Q: A histidine set among acidic residues marks this site on a winged helix-turn-helix domain-containing protein. What suits an antibody Fv here?

Target: MNKMTQKEQLLKYFQEEDFSITTLECMQKLLILDLQGVIRDLKQDGHRIESFYMCKKNMYGDLKTFKRYYLIEDEHDYIQFEREREVLKGVTL

Starting Fv: VH: EVKLQESGPGLVAPSQSLSITCTVSGFSLSSYAINWVRQPPGKGLEWLGMILRAGRTSYNSALKSRLSISKDNSKSQVFLKMNSLQTDDTARYYCARWNVLPGSPPDNYWGQGTSVTVSS VL: DIELTQSPASLAVSLGQRATISCRASKSVIEVGKNRMFWYQQKPGQPPKLLIYLASNLFSGVPDRFWGSGSGTDFTLNIHPVEEEDAATYYCQHSYGEVYTFGAGTKLEIK

Predicted starting complex, target first:
């Protein structure tokens, strides 16, 4: 029996596993298909979530952009988010 | 209301271990790091270490071999353990929550501290 | 590890005058564009109280006669005008690299 909502599962993931997630990772790990909707719900609850765009080519070589979302609760989260943003923002694989 | 309260043994013999509990209320340990600081009588502040929200720890390098910080999020408790006590470990021990997150008001909360005397 | 050297170790200042306390770091405490330096006041029998965060920002409820300045490795705390209640010990602290270090402290006495 699953006793957690999607919002509760995503918050638990952010707090206990990794403070960031992409849509693909969310689908793979939590089987949640509408990450953007769940992120909106967490923001409505007052959680601070930051993001930046990343890029990756699909199997046909087409460049796709997607967001990485970060739960920011502590200054250490913010420092790490800024470091990752400076290194990863706009990186094409 | 954010509160932190330390609880410790008061008196400990040399060569024994110290265990101090920091009990918190008004916030979740899954959301904030907790720092430990000590102050020997009449002397300055010494940072001991911290435990981050996901359980990773960082320690004062001079004390690292003798320190262990752990927590139980469900009990709202953080634990400091220090081994091989000497008389110069006599101090007031504090736990604290520090946060200077841009876009939010900064905060800085300390417990009142608990006095620990290491003596035979 | 980054060491902090505070000077002077003690300071006696007359009411209404200016007190200046120095803190020097053994290497830069800038992390993600911010000086990770803090100033605390401590009176006997009390936990420390934060005065200045990120080198130059005044913490809530702290009088504006306190201010911090400096960048990189050299920082100062200033108090002007000095008042009776400012008799205390002052500590600098950095938070660079998720390691926190306090300076040795500066005791301020009022003449």
């Amino acid at each position: 029996m699953n006793k957690m909502t999607q919002k509760e599962q995503l918050l638990k993931y952010f707090q206990e596993e990794d403070f960031s997630i992409t849509t693909l990772e969310c689908m793979q790990k939590l089987l949640i298909l509408d990450l953007q909707g769940v992120i909106r719900d967490l923001k409505q609850d007052g959680h601070r979530i930051e993001s930046f765009y990343m890029c990756k080519k699909n199997m046909y070589g087409d460049l796709k952009t997607f967001k990485r979302y970060y739960l920011i609760e502590d200054e250490h989260d913010y420092i790490q988010f800024e470091r990752e943003r400076e290194v990863l923002k706009g990186v094409t694989l | 209301e954010v509160k932190l309260q330390e609880s410790g043994p008061g008196l400990v013999a040399p060569s024994q271990s110290l265990s101090i509990t920091c009990t918190v209320s008004g916030f979740s340990l899954s959301s904030y790091a907790i720092n430990w600081v000590r102050q020997p009588p009449g002397k300055g502040l010494e940072w001991l270490g911290m435990i981050l929200r996901a359980g990773r720890t960082s320690y004062n390098s001079a004390l690292k071999s003798r320190l262990s910080i752990s927590k139980d999020n469900s009990k709202s408790q953080v634990f400091l353990k220090m081994n091989s006590l000497q008389t110069d470990d006599t101090a007031r021990y504090y736990c604290a929550r520090w946060n200077v997150l841009p876009g939010s008001p900064p905060d800085n909360y300390w417990g009142q501290g608990t006095s620990v005397t290491v003596s035979s | 590890d980054i060491e902090l050297t505070q000077s002077p170790a003690s300071l006696a200042v007359s009411l209404g005058q200016r007190a200046t306390i120095s803190c020097r770091a053994s290497k830069s405490v800038i992390e993600v564009g911010k000086n990770r330096m803090f100033w605390y006041q401590q009176k006997p029998g009390q936990p420390p109280k934060l005065l200045i965060y990120l080198a130059s920002n005044l913490f809530s409820g702290v009088p504006d006669r306190f201010w911090g300045s400096g960048s990189g490795t050299d920082f100062t705390l200033n108090i002007h005008p000095v008042e009776e209640e400012d008799a205390a010990t002052y500590y600098c602290q950095h938070s660079y690299g998720e390691v926190y270090t306090f300076g040795a402290g500066t005791k301020l006495e009022i003449k």

A: Every structure and outcome here is a computed prediction, with nothing measured. Binder residues carry VH or VL, and unprefixed residues are the target's. Numbering runs sequentially along each chain.

Q: VH R53 salt-bridges E73 and D77, VL E31 contacts I79 and R83, and VL Y100 hydrogen-bonds to E75 and H76. Is a design with VH R53A, VL E31G and VL Y100N worse than the start?

A: Yes, it is predicted to be far worse, with no reliable pose. Stripping those polar contacts probably costs too much, though no edit is isolated.

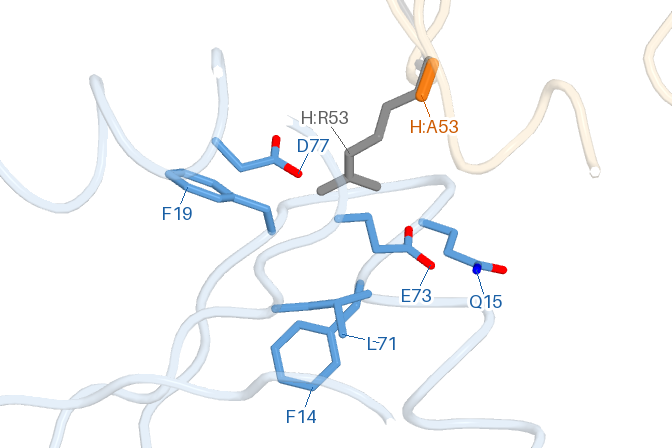
VH R53A, overlaid on the earlier pose near E73 and D77, with the old side chain gray, the new orange and target residues blue. Only one of the repeated predictions is pictured each time, with dashes for its possible hydrogen bonds; the description keeps to bonds found in a majority of the models.

Q: VH S30 grazes Q15 and E73, and VH A54 grazes Q15. Do VH S30T and VH A54P hurt or help?

A: They help predicted binding, making this the incumbent, the design that edits build on. Threonine rests against Q15 and proline against D18 and F19. The added packing may outweigh losing VH R53's bridge to E73.

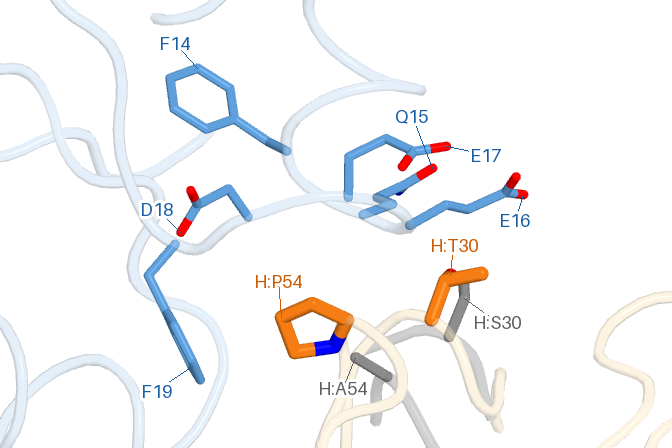
VH S30T and VH A54P near Q15, D18 and F19.

Q: VH S31 hydrogen-bonds to E73, and VH M50 lies against H76. Would you expect VH S31Y with VH M50H to help?

A: No, they should hinder engagement severely. No dependable pose emerges, so crowding by the new rings is only a guess.

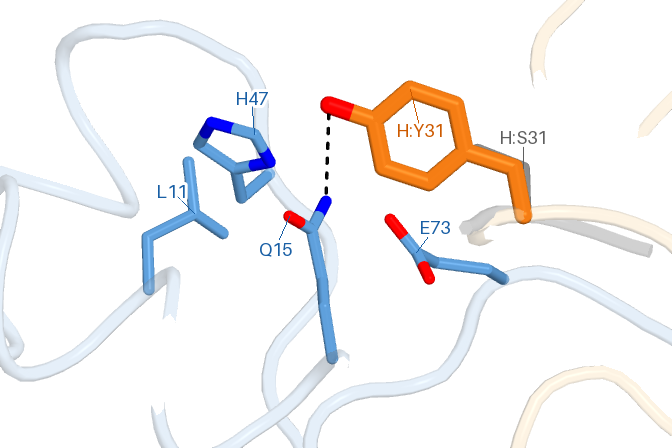
VH S31Y near Q15 and E73.

Q: VH L52 contacts F19 and H76, VH P54 contacts D18 and F19, and VL E98 skims H76 and Q80. Do VH L52R, VH P54A and VL E98D make a better binder?

A: No, a far poorer one in prediction. Aspartate pairs with R83, but both VH positions lose F19, a plausible cost.

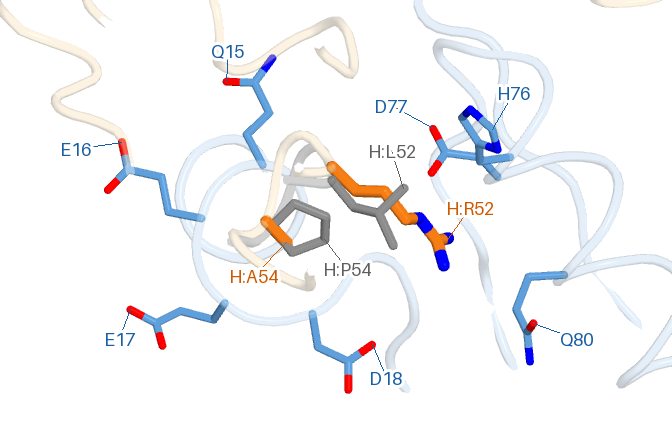
VH L52R and VH P54A near D18 and H76.

Q: VH W98 brushes E75, VH V100's backbone hydrogen-bonds to it, and VL R36 salt-bridges it. Is the design with VH W98K, VH V100N and VL R36K worse?

A: Yes, predicted binding is far worse, and the pose is uncertain. Disturbing several neighbours of E75 together may be responsible.

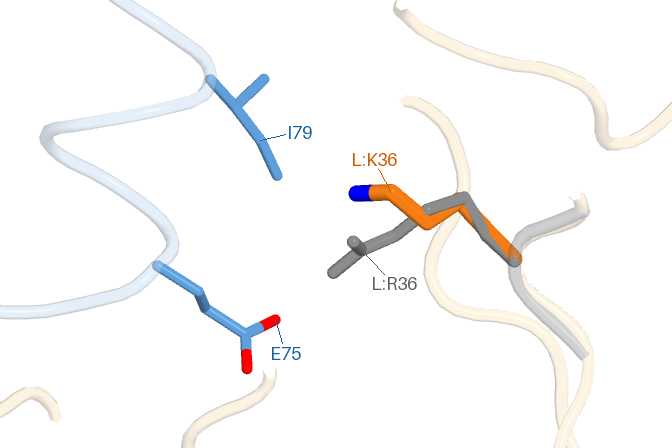
VL R36K, overlaid on the earlier pose near E75 and I79.

Q: VH R56 leans on F19, and VH L101 nestles among I72, D74, E75 and Y78. Do VH R56Y and VH L101I hurt or help?

A: They hurt modelled binding badly. Isoleucine keeps the same partners, while tyrosine finds no lasting contact and VH P54 leaves F19. Uncovering F19 may explain it, though isoleucine's branching could contribute.

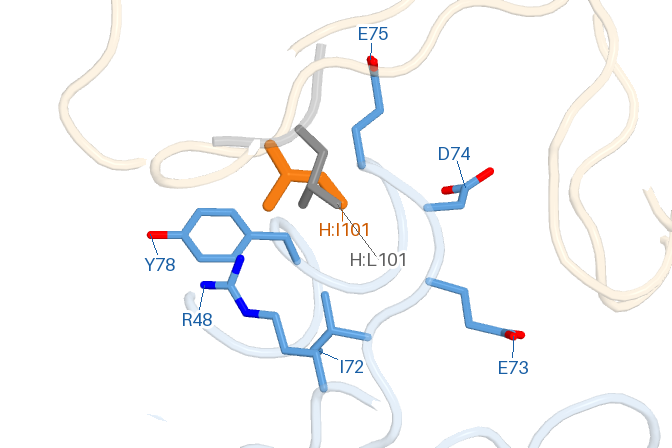
VH L101I near I72, D74, E75 and Y78.

Q: Would you expect VH L52M alone to help, where leucine meets F19 and H76?

A: No, predicted engagement seems about unchanged, so the incumbent stays. Methionine keeps H76, although it and VH P54 lose F19. VH R53's restored bridge to E73 may compensate.

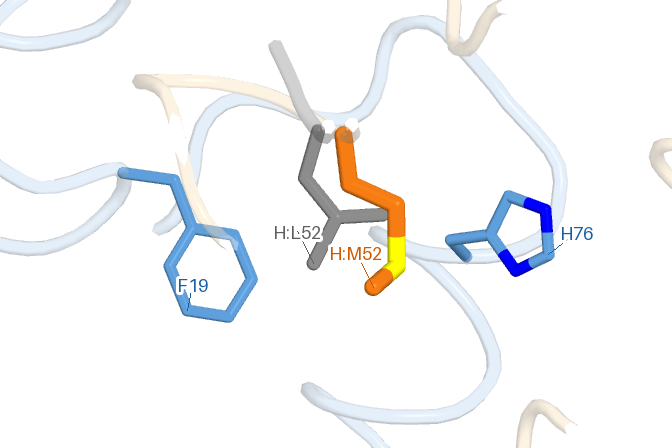
VH L52M near F19 and H76.

Q: Do VH L52R and VH P54A, replacing the packing against D18, F19 and H76, make a better binder by themselves?

A: No, a poorer one is predicted. Arginine keeps H76 and bridges to D74 and D77, while alanine only brushes Q15. The new charge pairs apparently cannot repay the lost packing and VH A33's lost backbone bond to D74.

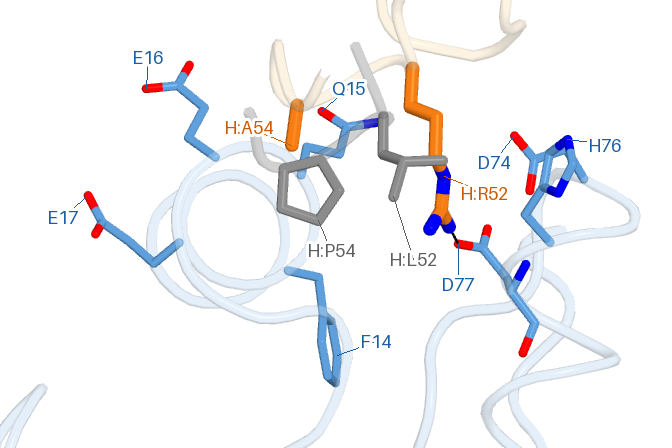
VH L52R and VH P54A near Q15, D74, H76 and D77.

Q: VL Y96 has no consistent target contact. Is VL Y96K worse than the incumbent?

A: No, it is predicted to bind better and is carried forward. Lysine has no stable partner either, but VH A33 gains H76, VH R56 gains Q80 and VL R36 gains I79. The benefit looks indirect, perhaps from positive charge near an acidic site.

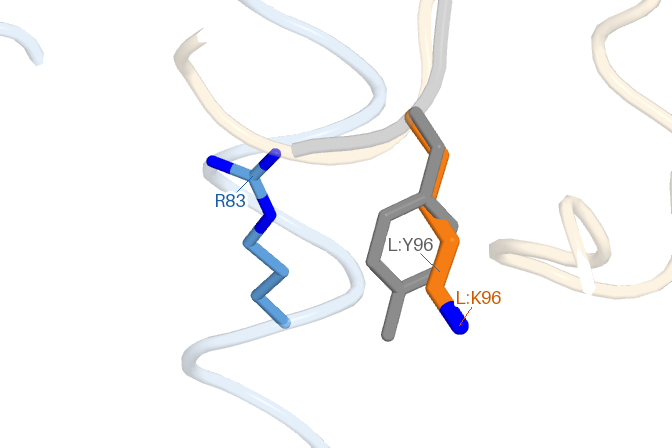
VL Y96K with R83.

Q: VH T30 rests against Q15. Does VH T30L hurt or help?

A: It hurts predicted binding. Leucine reaches both Q15 and E16, but VH R53 stops packing against L71, so the extra bulk may displace its neighbours.

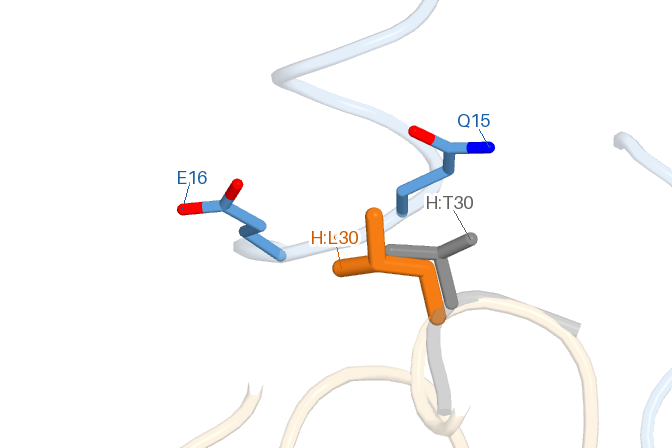
VH T30L near Q15 and E16.

Q: VH L52 meets F19 and H76, VH D107 has no regular target partner, and VL E98 now grazes R83. Would you expect VH L52M, VH D107E and VL E98D to help?

A: Yes, they should, and this becomes the incumbent. Methionine holds F19 and H76, VH E107 stays unengaged, and VL D98 bridges to R83, while VH R56 pairs with D18. Those bridges may explain the gain, but no single edit earns the credit.

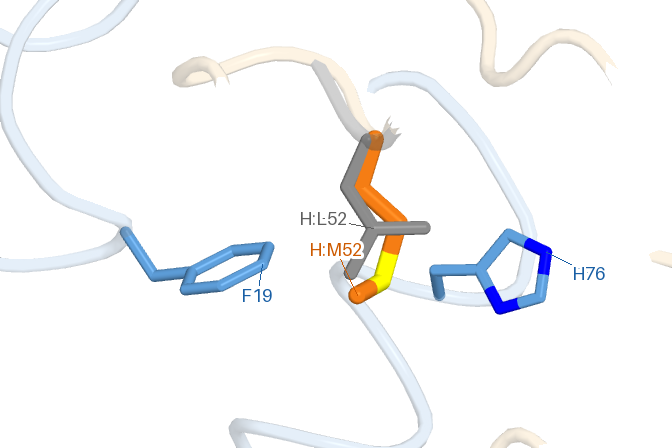
VH L52M beside F19 and H76.

Q: VH P54 sits against D18 and F19. Is the VH P54Y version a better binder?

A: No, it is computed to be poorer. Tyrosine keeps only F19, which VH M52 loses. Proline's compact ring probably fits better.

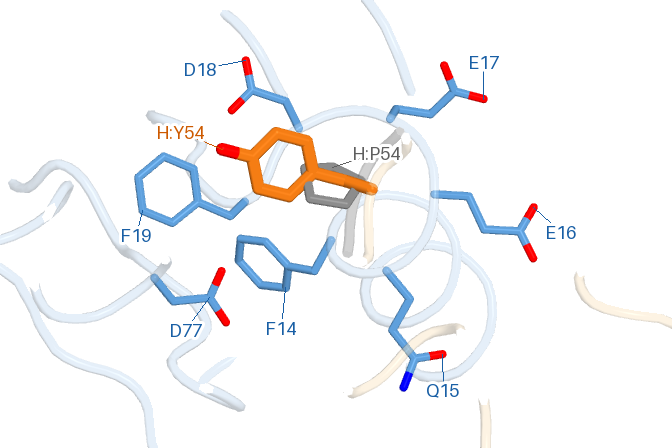
VH P54Y near D18 and F19.

Q: VH Y32 lies against D74. Is VH Y32K worse than the incumbent when combined with VH P54A, beside D18 and F19?

A: Yes, it is predicted to be worse. Both new residues merely skim the target, and VH M52 and VH R56 lose F19. Lysine forms no salt bridge, so lost packing likely dominates.

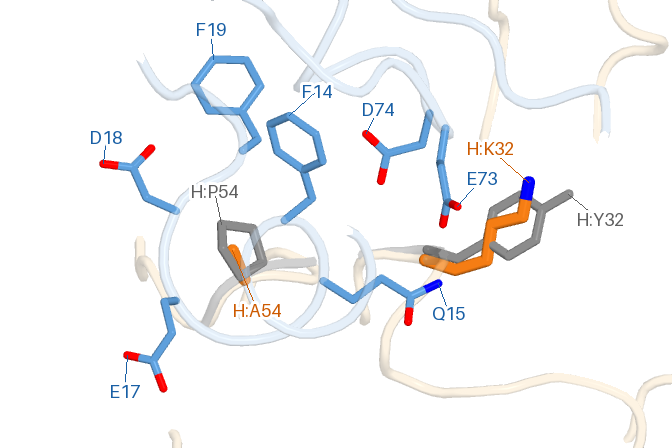
VH Y32K and VH P54A near D18, F19 and D74.

Q: VH R56 holds D18 and F19, VH N99 touches D74 and bonds to E75's backbone, and VL D98 pairs with R83. Do VH R56K, VH N99H and VL D98Y hurt or help?

A: They hurt predicted binding greatly. Lysine keeps F19, histidine keeps D74, and tyrosine reaches H76, I79 and Q80. Losing both salt bridges and the backbone bond probably outweighs that.

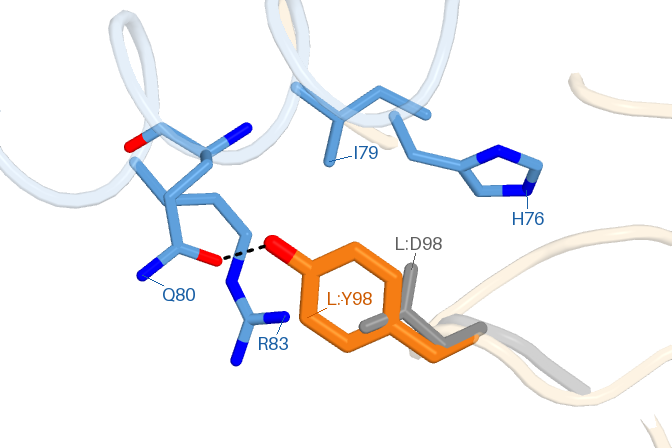
VL D98Y near H76, I79, Q80 and R83.

Q: VH L101 contacts I72, D74, E75 and Y78, VL V32 meets E82, and VL D98 bridges to R83. Would you expect VH L101F, VL V32G and VL D98A to help?

A: No, they should sharply hinder engagement. Without a trustworthy pose, crowding by phenylalanine and lost VL contacts remain conjectures.

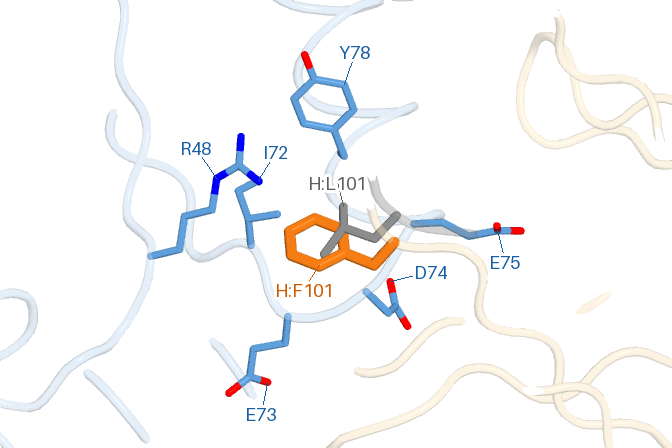
VH L101F near I72 and Y78.

Q: VH T30 touches Q15, and VH N99 holds D74 and E75's backbone. Do VH T30Y and VH N99R make a better binder?

A: No, a far poorer one is predicted. Tyrosine adds E16, and arginine bonds to E73's backbone in place of E75's. VH Y32 and VH A33 lose D74, suggesting that the larger side chains shift the fit.

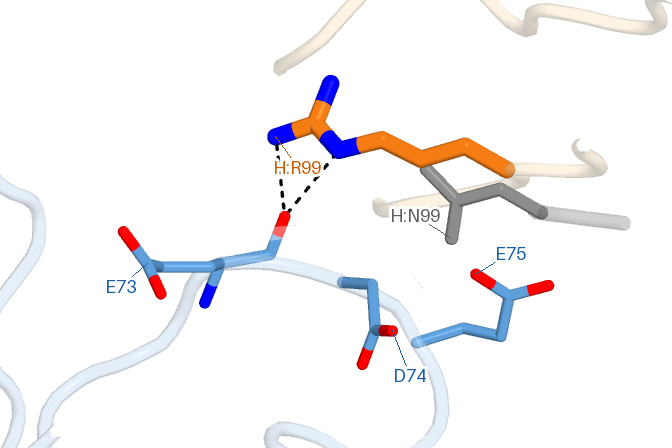
VH N99R near E73, D74 and E75.

Q: Which design is best overall?

A: The one carrying VH S30T, VH L52M, VH A54P, VH D107E, VL Y96K and VL E98D. It is predicted to bind far better than the start, with a confidently modelled interface.

Its sequence: VH: EVKLQESGPGLVAPSQSLSITCTVSGFSLTSYAINWVRQPPGKGLEWLGMIMRPGRTSYNSALKSRLSISKDNSKSQVFLKMNSLQTDDTARYYCARWNVLPGSPPENYWGQGTSVTVSS VL: DIELTQSPASLAVSLGQRATISCRASKSVIEVGKNRMFWYQQKPGQPPKLLIYLASNLFSGVPDRFWGSGSGTDFTLNIHPVEEEDAATYYCQHSKGDVYTFGAGTKLEIK

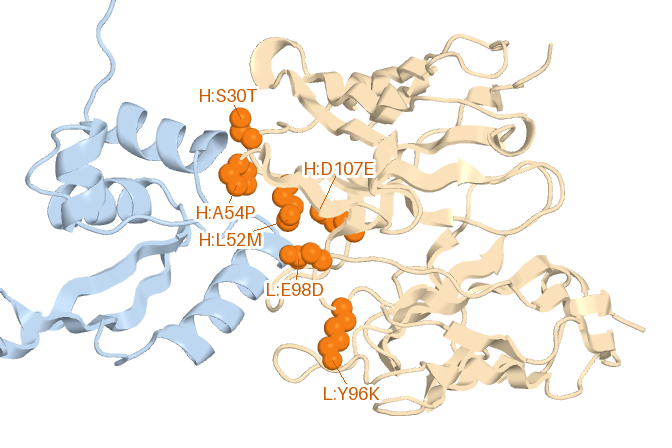
The final complex, with the target pale blue, the binder pale orange and changed side chains as orange spheres.

Q: What does this target want from a binder?

A: The predictions favor polar partners along the acidic stretch: VH R53 for D77, VL R36 for E75, and backbone hydrogen bonds involving VH A33, VH N99 and VH V100. H76 is cradled by VH M50, VL Y100 and methionine or leucine at VH 52, while VH L101 supplies aliphatic packing against I72 and Y78. Most of these positions change only in groups or not at all, so their individual weights are uncertain.

Around that core, the predictions favor compact VH T30 at Q15, VH P54 and VH R56 at D18 and F19, acidic VL E31 and VL D98 facing R83, and lysine at VL 96. They discourage bulk at VH 30, replacing the proline, and trading established packing or backbone bonds for extra charge pairs.